The target is a phage gp6-like head-tail connector protein from Bacillaceae.

Target sequence: MLEKLKNYLRVTWDDENEDLDQILKRGKDYLNEIAGVELDFEKDSLAIQLLLDFGRYVYNNSFELFEANFESQLLRLSLREGLKEHAENE

Starting binder: DSSSSSEEEKRKEEIMKVLYEEFNRYQKIQTPNATKMSKKKMAAKAKKKGKKGKISKEEEERIIEEYIAERERRAEAAFQELLPELLAEN

Computed backbone of the complex, before any changes:
């Protein structure tokens, strides 16, 4: 994920790697709480996209715009996981 | 009036129940996040203004409530747009 985020931000230097890793940890915790499960940030394209956009908005000090602009996708993530849990219990 | 029609109505009702339960869970997660964001914004304004930026506890509570209400309206609008799509898909 670090290399994907650096490519998304066009950051080529290594001096910010620890800060970017902390942003990614925050993003995973945030998205996992919303989803109610631990997401697969290697294979889940919606989760990966949301994590990269989380990282971009936090890096640019615009997190309130992230929540506003991605409200529908965050809610879709939550509803998708709730429906999956329901189907598994049927 | 076939049994398949009754089964489909039960399935839609069950899916609707899951979606509303998950939306309620989503809102319970996002309300504390909205409170944290509103307080962070007020703290940043107060730091820039110093002592002149102090607001009463009553005014602080009103600002937080307005911010939460706005985010709840946005989430509700997103849910109402997603609901028919998810019912048709499930």
């Amino acid at each position: 994920m670090l290399e994907k985020l650096k490519n998304y931000l066009r950051v080529t230097w290594d001096d910010e790697n620890e800060d970017l890793d902390q942003i990614l940890k925050r993003g995973k915790d945030y998205l996992n709480e919303i989803a109610g499960v631990e997401l697969d940030f290697e294979k889940d394209s919606l989760a990966i996209q949301l994590l990269l956009d989380f990282g971009r908005y936090v890096y640019n000090n615009s997190f309130e715009l992230f929540e506003a602009n991605f409200e529908s996708q965050l809610l879709r993530l939550s509803l998708r996981e709730g429906l999956k849990e329901h189907a598994e219990n049927e | 009036d076939s049994s398949s029609s009754s089964e489909e109505e039960k399935r839609k009702e069950e899916i609707m129940k899951v979606l509303y339960e998950e939306f309620n869970r989503y809102q319970k997660i996002q309300t504390p996040n909205a409170t944290k964001m509103s307080k962070k914004k007020m703290a940043a304004k107060a730091k820039k203004k110093g002592k002149k930026g102090k607001i009463s506890k009553e005014e602080e509570e009103r600002i937080i409530e307005e911010y939460i209400a706005e985010r709840e309206r946005r989430a509700e609008a997103a849910f109402q747009e997603l609901l028919p799509e998810l019912l048709a898909e499930n």

All structures and binding effects here are computed estimates, and none has been tested experimentally.

## Round 1

The binder edits are Glu22Thr/Arg74Gly/Leu82Ile. Glu22 hydrogen-bonds to target Ser78, Arg74 lies against target Ala68 and Glu71, and Leu82 against target Leu75, Arg76 and Leu79. Together they improve predicted binding, and the variant becomes the incumbent.

Ile82 keeps the same partners, Thr22 touches Ser78 without the hydrogen bond, and Gly74 leaves the interface. Binder Gln30 now reaches target Tyr30 and Ile34, so the helices may seat better, though no single edit can take the credit.

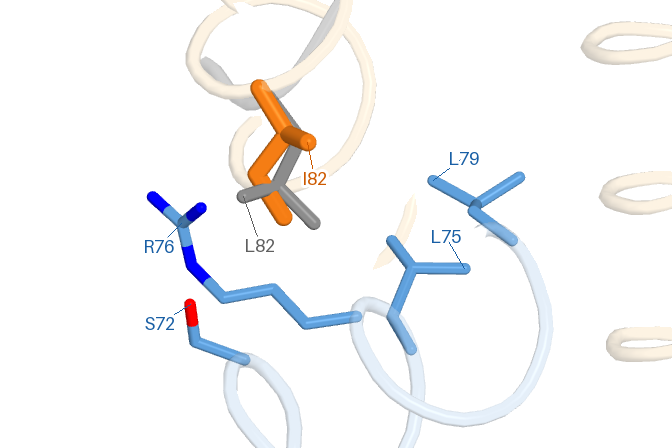
Leu82Ile beside target Ser72, Leu75, Arg76 and Leu79, with the old side chain gray, the new one orange and target residues blue. Each close-up shows one of several predicted models, with close polar atoms joined by dashes; the text follows the consensus of the predictions, so the two can differ.

## Round 2

Next is Arg71Asn/Leu86Met. On the binder's second helix, Arg71 forms a salt bridge with target Glu71 and a hydrogen bond to target Glu67's backbone, while Leu86 covers target Leu79 and Leu83. The variant loses predicted affinity and is dropped.

Met86 keeps both leucines, but Asn71 only grazes target Glu71. Losing the long, positive side chain is the likelier cause.

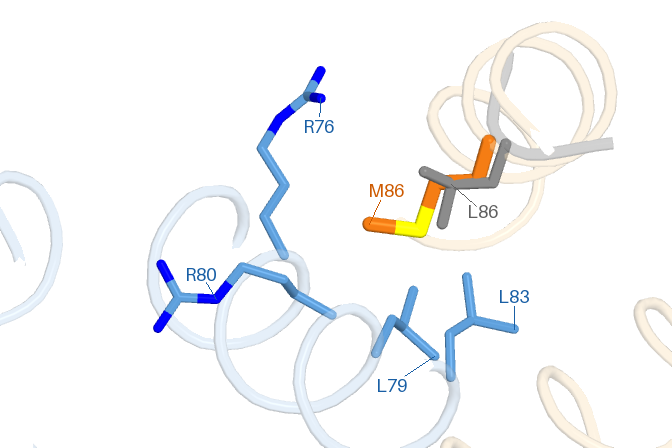
Leu86Met with target Arg76, Leu79, Arg80 and Leu83.

## Round 3

In Leu19Met/Ala78Ser/Leu86Asn, both original leucines contact target Leu79 and Leu83, and Ala78 sits against target Ser72. Predicted affinity falls sharply relative to the incumbent.

The model cannot place this binder reliably, so new contacts are unknown. Putting polar asparagine over a hydrophobic patch is one plausible cost.

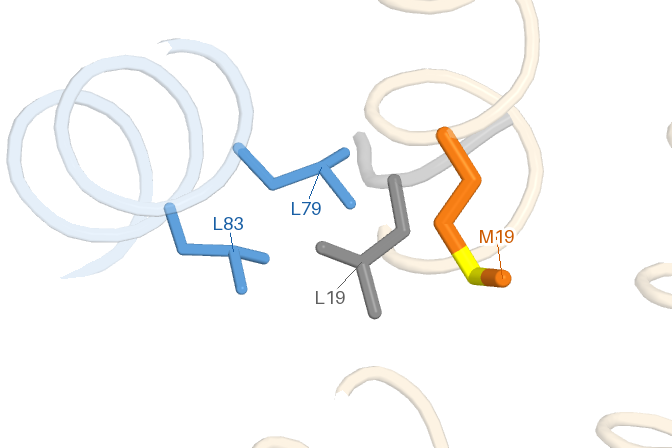
Leu19Met near target Leu79 and Leu83.

## Round 4

Phe23Glu/Gln30Leu/Asn33Lys changes the first helix, where Phe23 touches target Leu75, Gln30 hydrogen-bonds to target Tyr30, and Asn33 meets target Glu67. This binder is predicted to underperform the incumbent by a wide margin.

Lys33 gains a salt bridge with target Glu33, but Leu30 loses the hydrogen bond and Glu23 hardly reaches Leu75. The new charge pair probably cannot repay those losses.

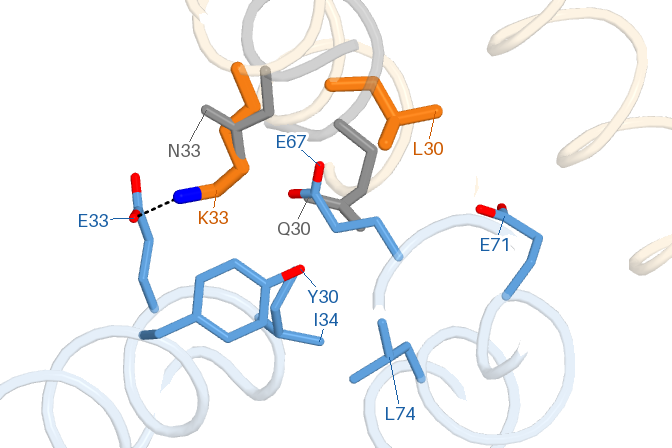
Asn33Lys and Gln30Leu among target Tyr30, Glu33, Ile34, Glu67, Glu71 and Leu74.

## Round 5

Arg25Leu/Arg71Tyr replaces the arginine that hydrogen-bonds to the backbone of target Glu33 and Ile34, and the one paired with target Glu71. Modeling suggests that the binder loses affinity.

Leu25 has no lasting contact and Tyr71 just brushes target Glu71. Bulk seems a poor substitute for arginine's charge and hydrogen-bond donors.

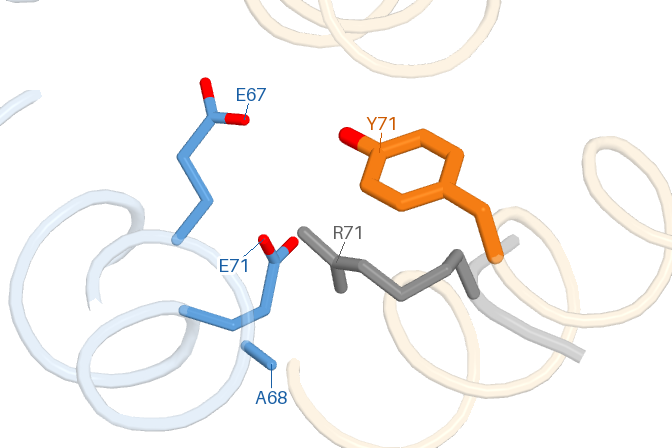
Arg71Tyr beside target Glu67, Ala68 and Glu71.

## Round 6

The edits are Phe79Tyr/Glu85Asp. Binder Phe79 rests on target Leu75 and Leu79, and Glu85 pairs with target Arg76. They do essentially nothing to predicted binding, so the incumbent stays.

Tyr79 retains target Leu79 but not Leu75, and Asp85 preserves the salt bridge. Keeping the ring and the charge appears sufficient.

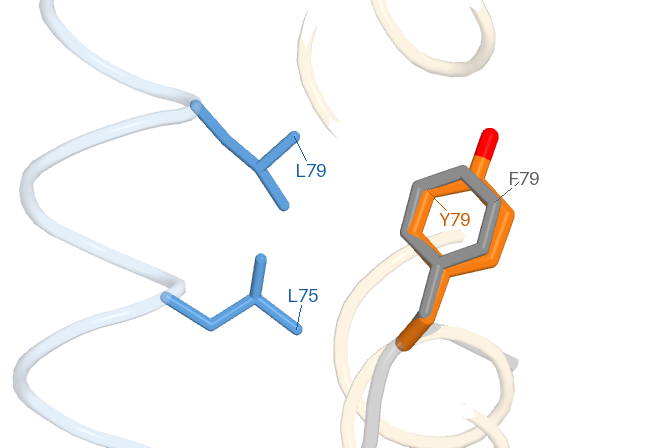
Phe79Tyr against target Leu75 and Leu79.

## Round 7

Ile29Gln/Arg71Ala alters an isoleucine lying on target Glu33 and Ile34, plus the arginine bridging to target Glu71. The variant loses a great deal of predicted affinity.

Gln29 hydrogen-bonds to target Glu33's backbone, but binder Arg25 loses its backbone bonds and Ala71 cannot form the salt bridge. Weakening two separate sites may explain the size of the drop.

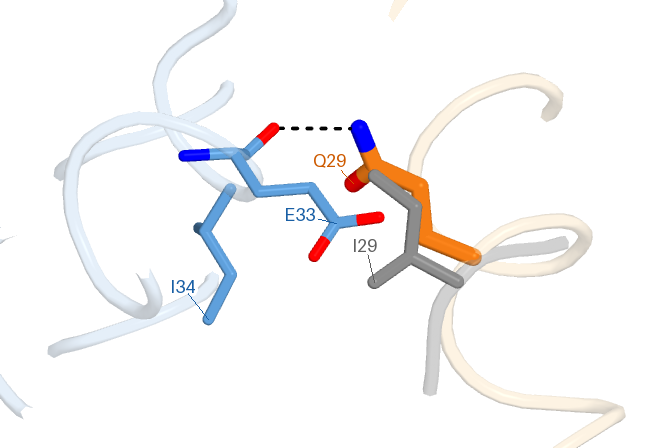
Ile29Gln next to target Glu33 and Ile34.

## Round 8

In Leu19Asn/Tyr26Arg/Phe79Arg, the original Leu19 and Phe79 share target Leu79. Tyr26 nestles among target Ile34, Leu74 and Leu75 and hydrogen-bonds to target Glu71. Predicted affinity falls steeply.

No trustworthy pose emerges. Polar and charged groups are costly to bury against leucines, which probably undermines the interface's center.

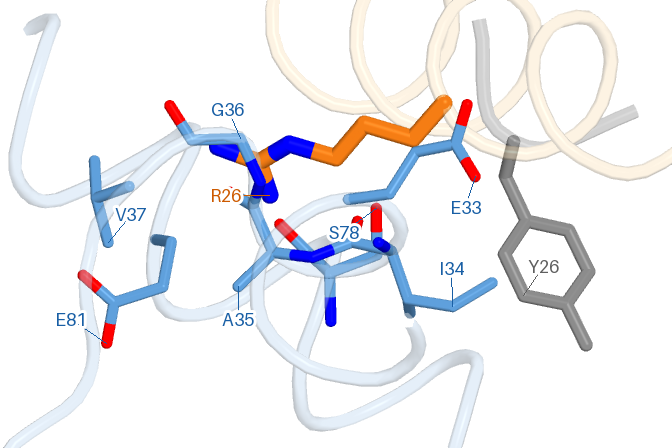
Tyr26Arg, with the variant laid onto the earlier design's pose, near target Glu33 to Val37, Ser78 and Glu81.

## Round 9

Leu19Trp/Phe23Ala/Glu85Phe replaces the residues contacting target Leu79 and Leu83, Leu75, and Arg76, respectively. This binder does far worse than the incumbent in predicted binding.

Trp19 moves to target Leu75, abandoning its old partners, while Ala23 and Phe85 make no lasting contact. A bigger ring apparently cannot make up for the lost packing and salt bridge.

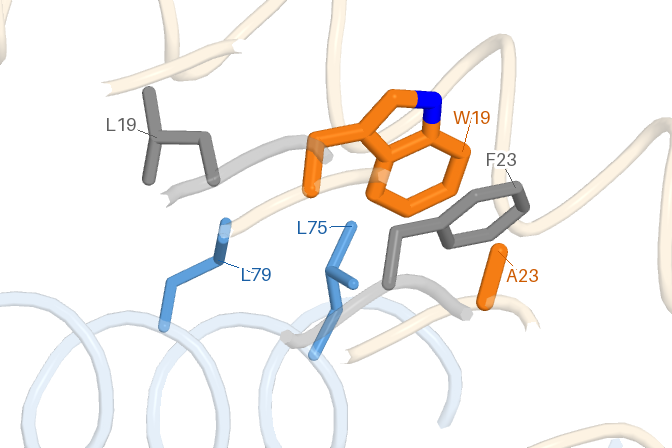
Leu19Trp and Phe23Ala by target Leu75 and Leu79, with the old binder laid onto the new pose.

## Round 10

Leu19Met/Phe23Ile revisits Leu19, on target Leu79 and Leu83, and Phe23, on target Leu75. Modeling suggests a large loss of affinity.

Met19 lets go of Leu83, while Ile23 still touches Leu75. These modest contact changes don't fully explain the drop, but shape seems to matter here beyond hydrophobicity.

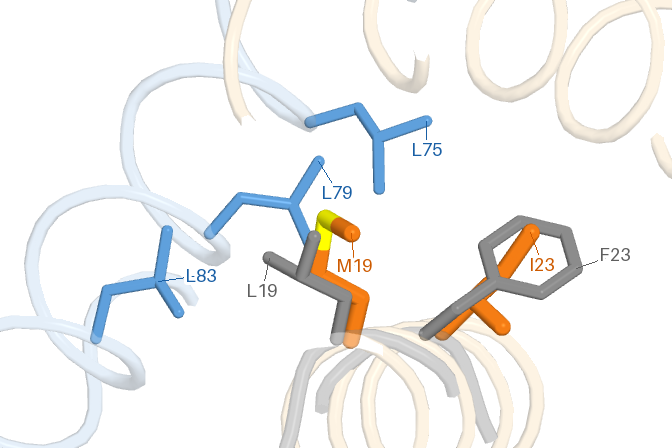
Leu19Met and Phe23Ile with target Leu75, Leu79 and Leu83.

## Round 11

Next comes Val18Tyr/Ala75Asn/Phe79Tyr. Val18 fits against target Gly82, Leu83 and His86, Ala75 against target Glu71, and Phe79 against target Leu75 and Leu79. The edits greatly reduce predicted binding.

The binder's placement is too uncertain to read contacts. Since Tyr79 is tolerated in round 6, crowding at binder position 18 or 75 is the better guess.

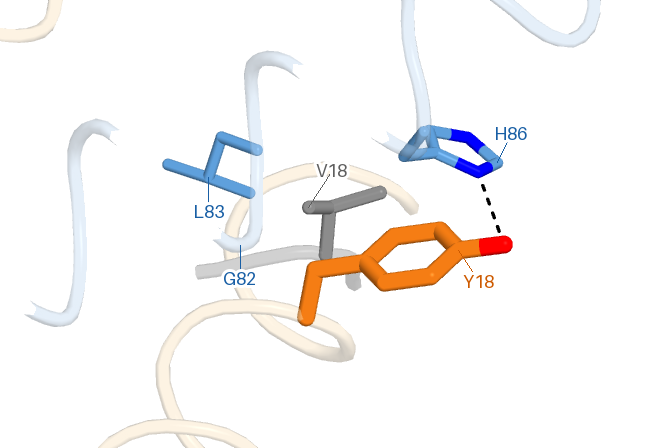
Val18Tyr beside target Gly82, Leu83 and His86.

## Round 12

Val18Thr/Tyr67Phe changes the valine by target Leu83 and His86, and a tyrosine that only skims target Glu64. The variant keeps its predicted affinity and does not displace the incumbent.

Thr18 still touches both partners and hydrogen-bonds to His86, while Phe67 makes no lasting contact. Threonine's valine-like shape probably explains the tolerance.

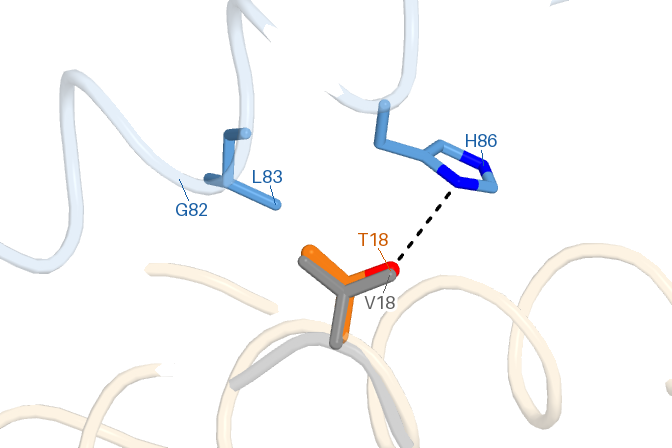
Val18Thr beside target Gly82, Leu83 and His86.

## Round 13

In Tyr26Phe/Met37Phe/Ile82Gln, Tyr26 starts out hydrogen-bonded to target Glu71, Met37 touches target Glu64, and Ile82 covers target Leu75, Arg76 and Leu79. Predicted affinity falls.

Phe26 keeps its packing without the hydrogen bond, and Phe37 adds target Leu65. Gln82 hydrogen-bonds to target Ser72 but leaves both leucines, which may be the main cost.

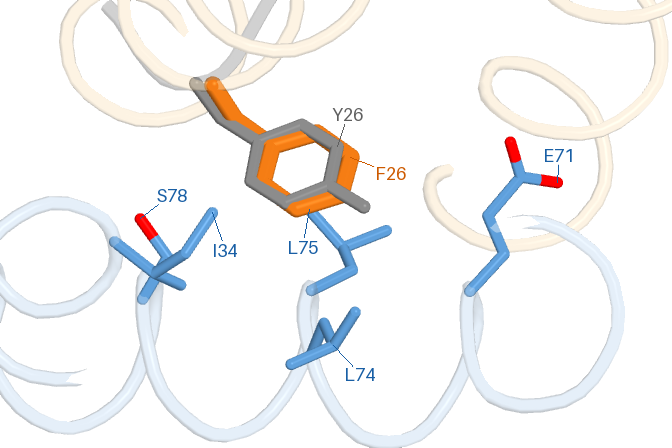
Tyr26Phe among target Ile34, Glu71, Leu74, Leu75 and Ser78.

## Round 14

Arg25Ala/Arg71Lys/Phe79Tyr edits the residues holding the backbone of target Glu33 and Ile34, the charge of target Glu71, and target Leu75 and Leu79. This binder is predicted to underperform the incumbent.

Ala25 loses contact, Tyr79 keeps only target Leu79, and Lys71 merely grazes target Ala68. Positive charge alone does not preserve the salt bridge, suggesting that arginine's reach and geometry matter.

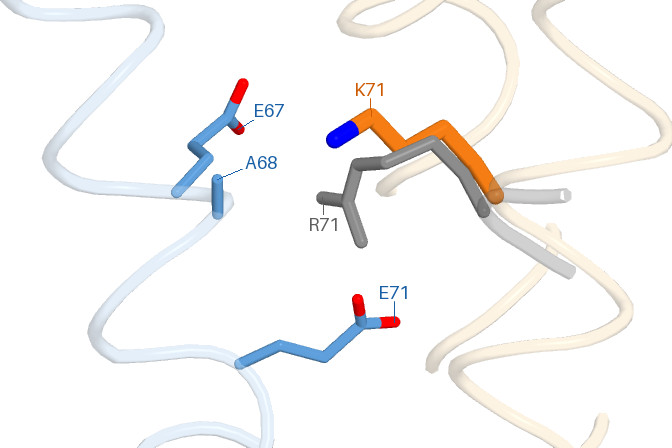
Arg71Lys near target Glu67, Ala68 and Glu71.

## Round 15

The edits are Ala44Lys/Leu86Met. Ala44, on the first helix, has no lasting target contact, and Leu86 covers target Leu79 and Leu83. Modeling suggests that the binder gains affinity, making this the new incumbent.

Lys44 forms a salt bridge with target Glu64 and hydrogen-bonds to target Asn61's backbone. Met86 keeps both leucines and adds target Arg80. The interface probably benefits from extending without sacrificing anything, though neither edit is tested alone.

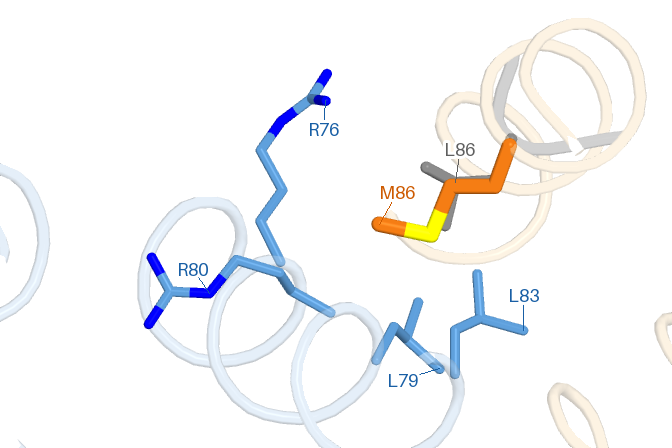
Leu86Met with target Arg76, Leu79, Arg80 and Leu83.

## Round 16

Tyr26Phe/Met37Asn/Lys40Val changes the tyrosine bonded to target Glu71, the methionine on target Phe63 and Glu64, and a lysine just brushing that same pair. Predicted binding is essentially unchanged, and the incumbent stands.

Phe26 retains target Ile34, Leu74 and Leu75, Asn37 hydrogen-bonds to target Glu67, and Val40 touches Glu64. Tyr26's hydroxyl looks dispensable, unless the new contacts compensate.

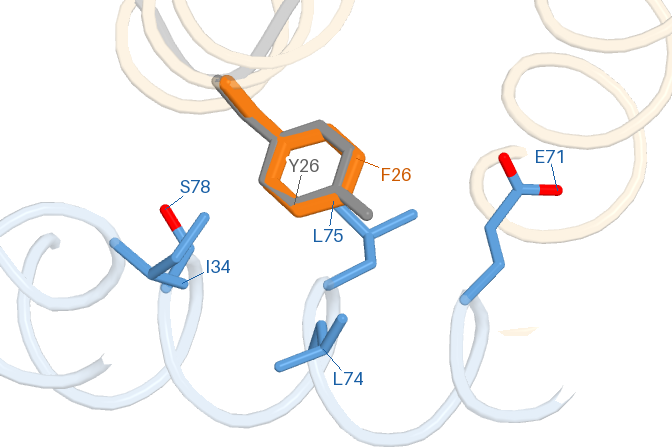
Tyr26Phe among target Ile34, Glu71, Leu74, Leu75 and Ser78.

## Round 17

Tyr26Phe/Arg71Asn replaces the hydrogen-bond and salt-bridge partners of target Glu71 together. The variant loses predicted affinity heavily.

Phe26 keeps its hydrophobic neighbors, but Asn71 scarcely reaches the glutamate. Given round 16, losing the arginine is the likelier cause, perhaps worsened by the missing hydroxyl.

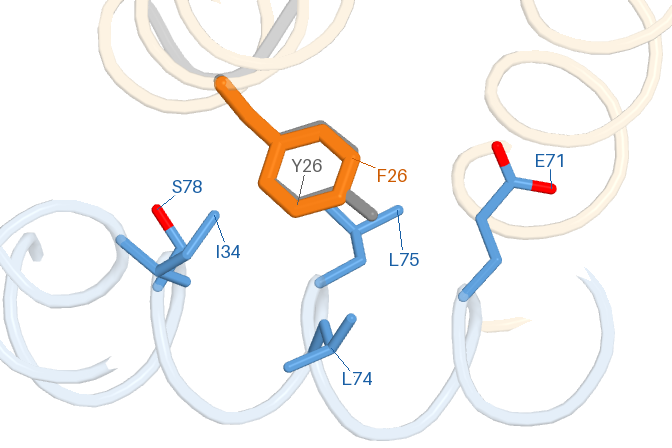
Tyr26Phe with target Ile34, Glu71, Leu74, Leu75 and Ser78.

## Round 18

In Arg71Ser/Ile82Val/Glu85Gln, the original Arg71 and Glu85 pair with target Glu71 and Arg76, and Ile82 reaches target Leu75 and Leu79. Predicted affinity falls far below the incumbent's.

Ser71 makes only faint contact, Val82 misses both leucines, and Gln85 keeps just a hydrogen bond to Arg76. Losses of charge pairing and packing probably add up.

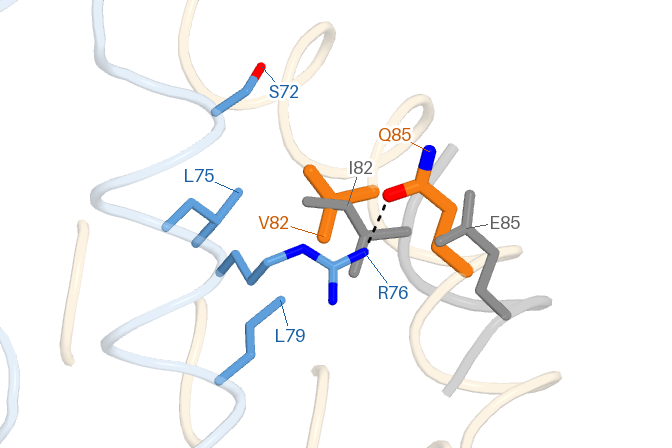
Ile82Val and Glu85Gln beside target Ser72, Leu75, Arg76 and Leu79.

## The resulting binder

The best design is the round 15 variant, carrying Glu22Thr/Ala44Lys/Arg74Gly/Leu82Ile/Leu86Met. It has a confidently modeled interface and is predicted to bind far better than the start.

Final sequence: DSSSSSEEEKRKEEIMKVLYETFNRYQKIQTPNATKMSKKKMAKKAKKKGKKGKISKEEEERIIEEYIAERERGAEAAFQEILPEMLAEN

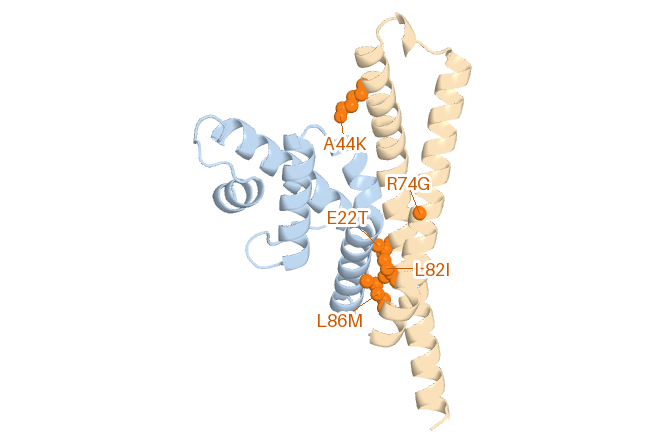
The whole final complex, with the target pale blue, the binder pale orange and side chains that differ from the start as orange spheres.

Because the edits come in groups, preferences at single positions are inferences. The predictions favor hydrophobic cover for target Ile34, Leu74, Leu75, Leu79 and Leu83. On the binder, that means Leu19 and Phe23, aromatic rings at 26 and 79, and Ile82 and Met86. Position 18 suits a small branched side chain, valine or threonine.

Around that core, they favor binder Arg71 facing target Glu71, Lys44 facing target Glu64, an acid at 85 facing target Arg76, and Arg25 reaching the backbone of target Glu33 and Ile34.

They argue against putting polar groups on the leucine patch, enlarging binder position 18 or 75, and trading packing for an extra hydrogen bond. Every variant that replaces binder Leu19, Phe23, Arg25 or Arg71 is predicted to bind worse, even when the substitution looks conservative.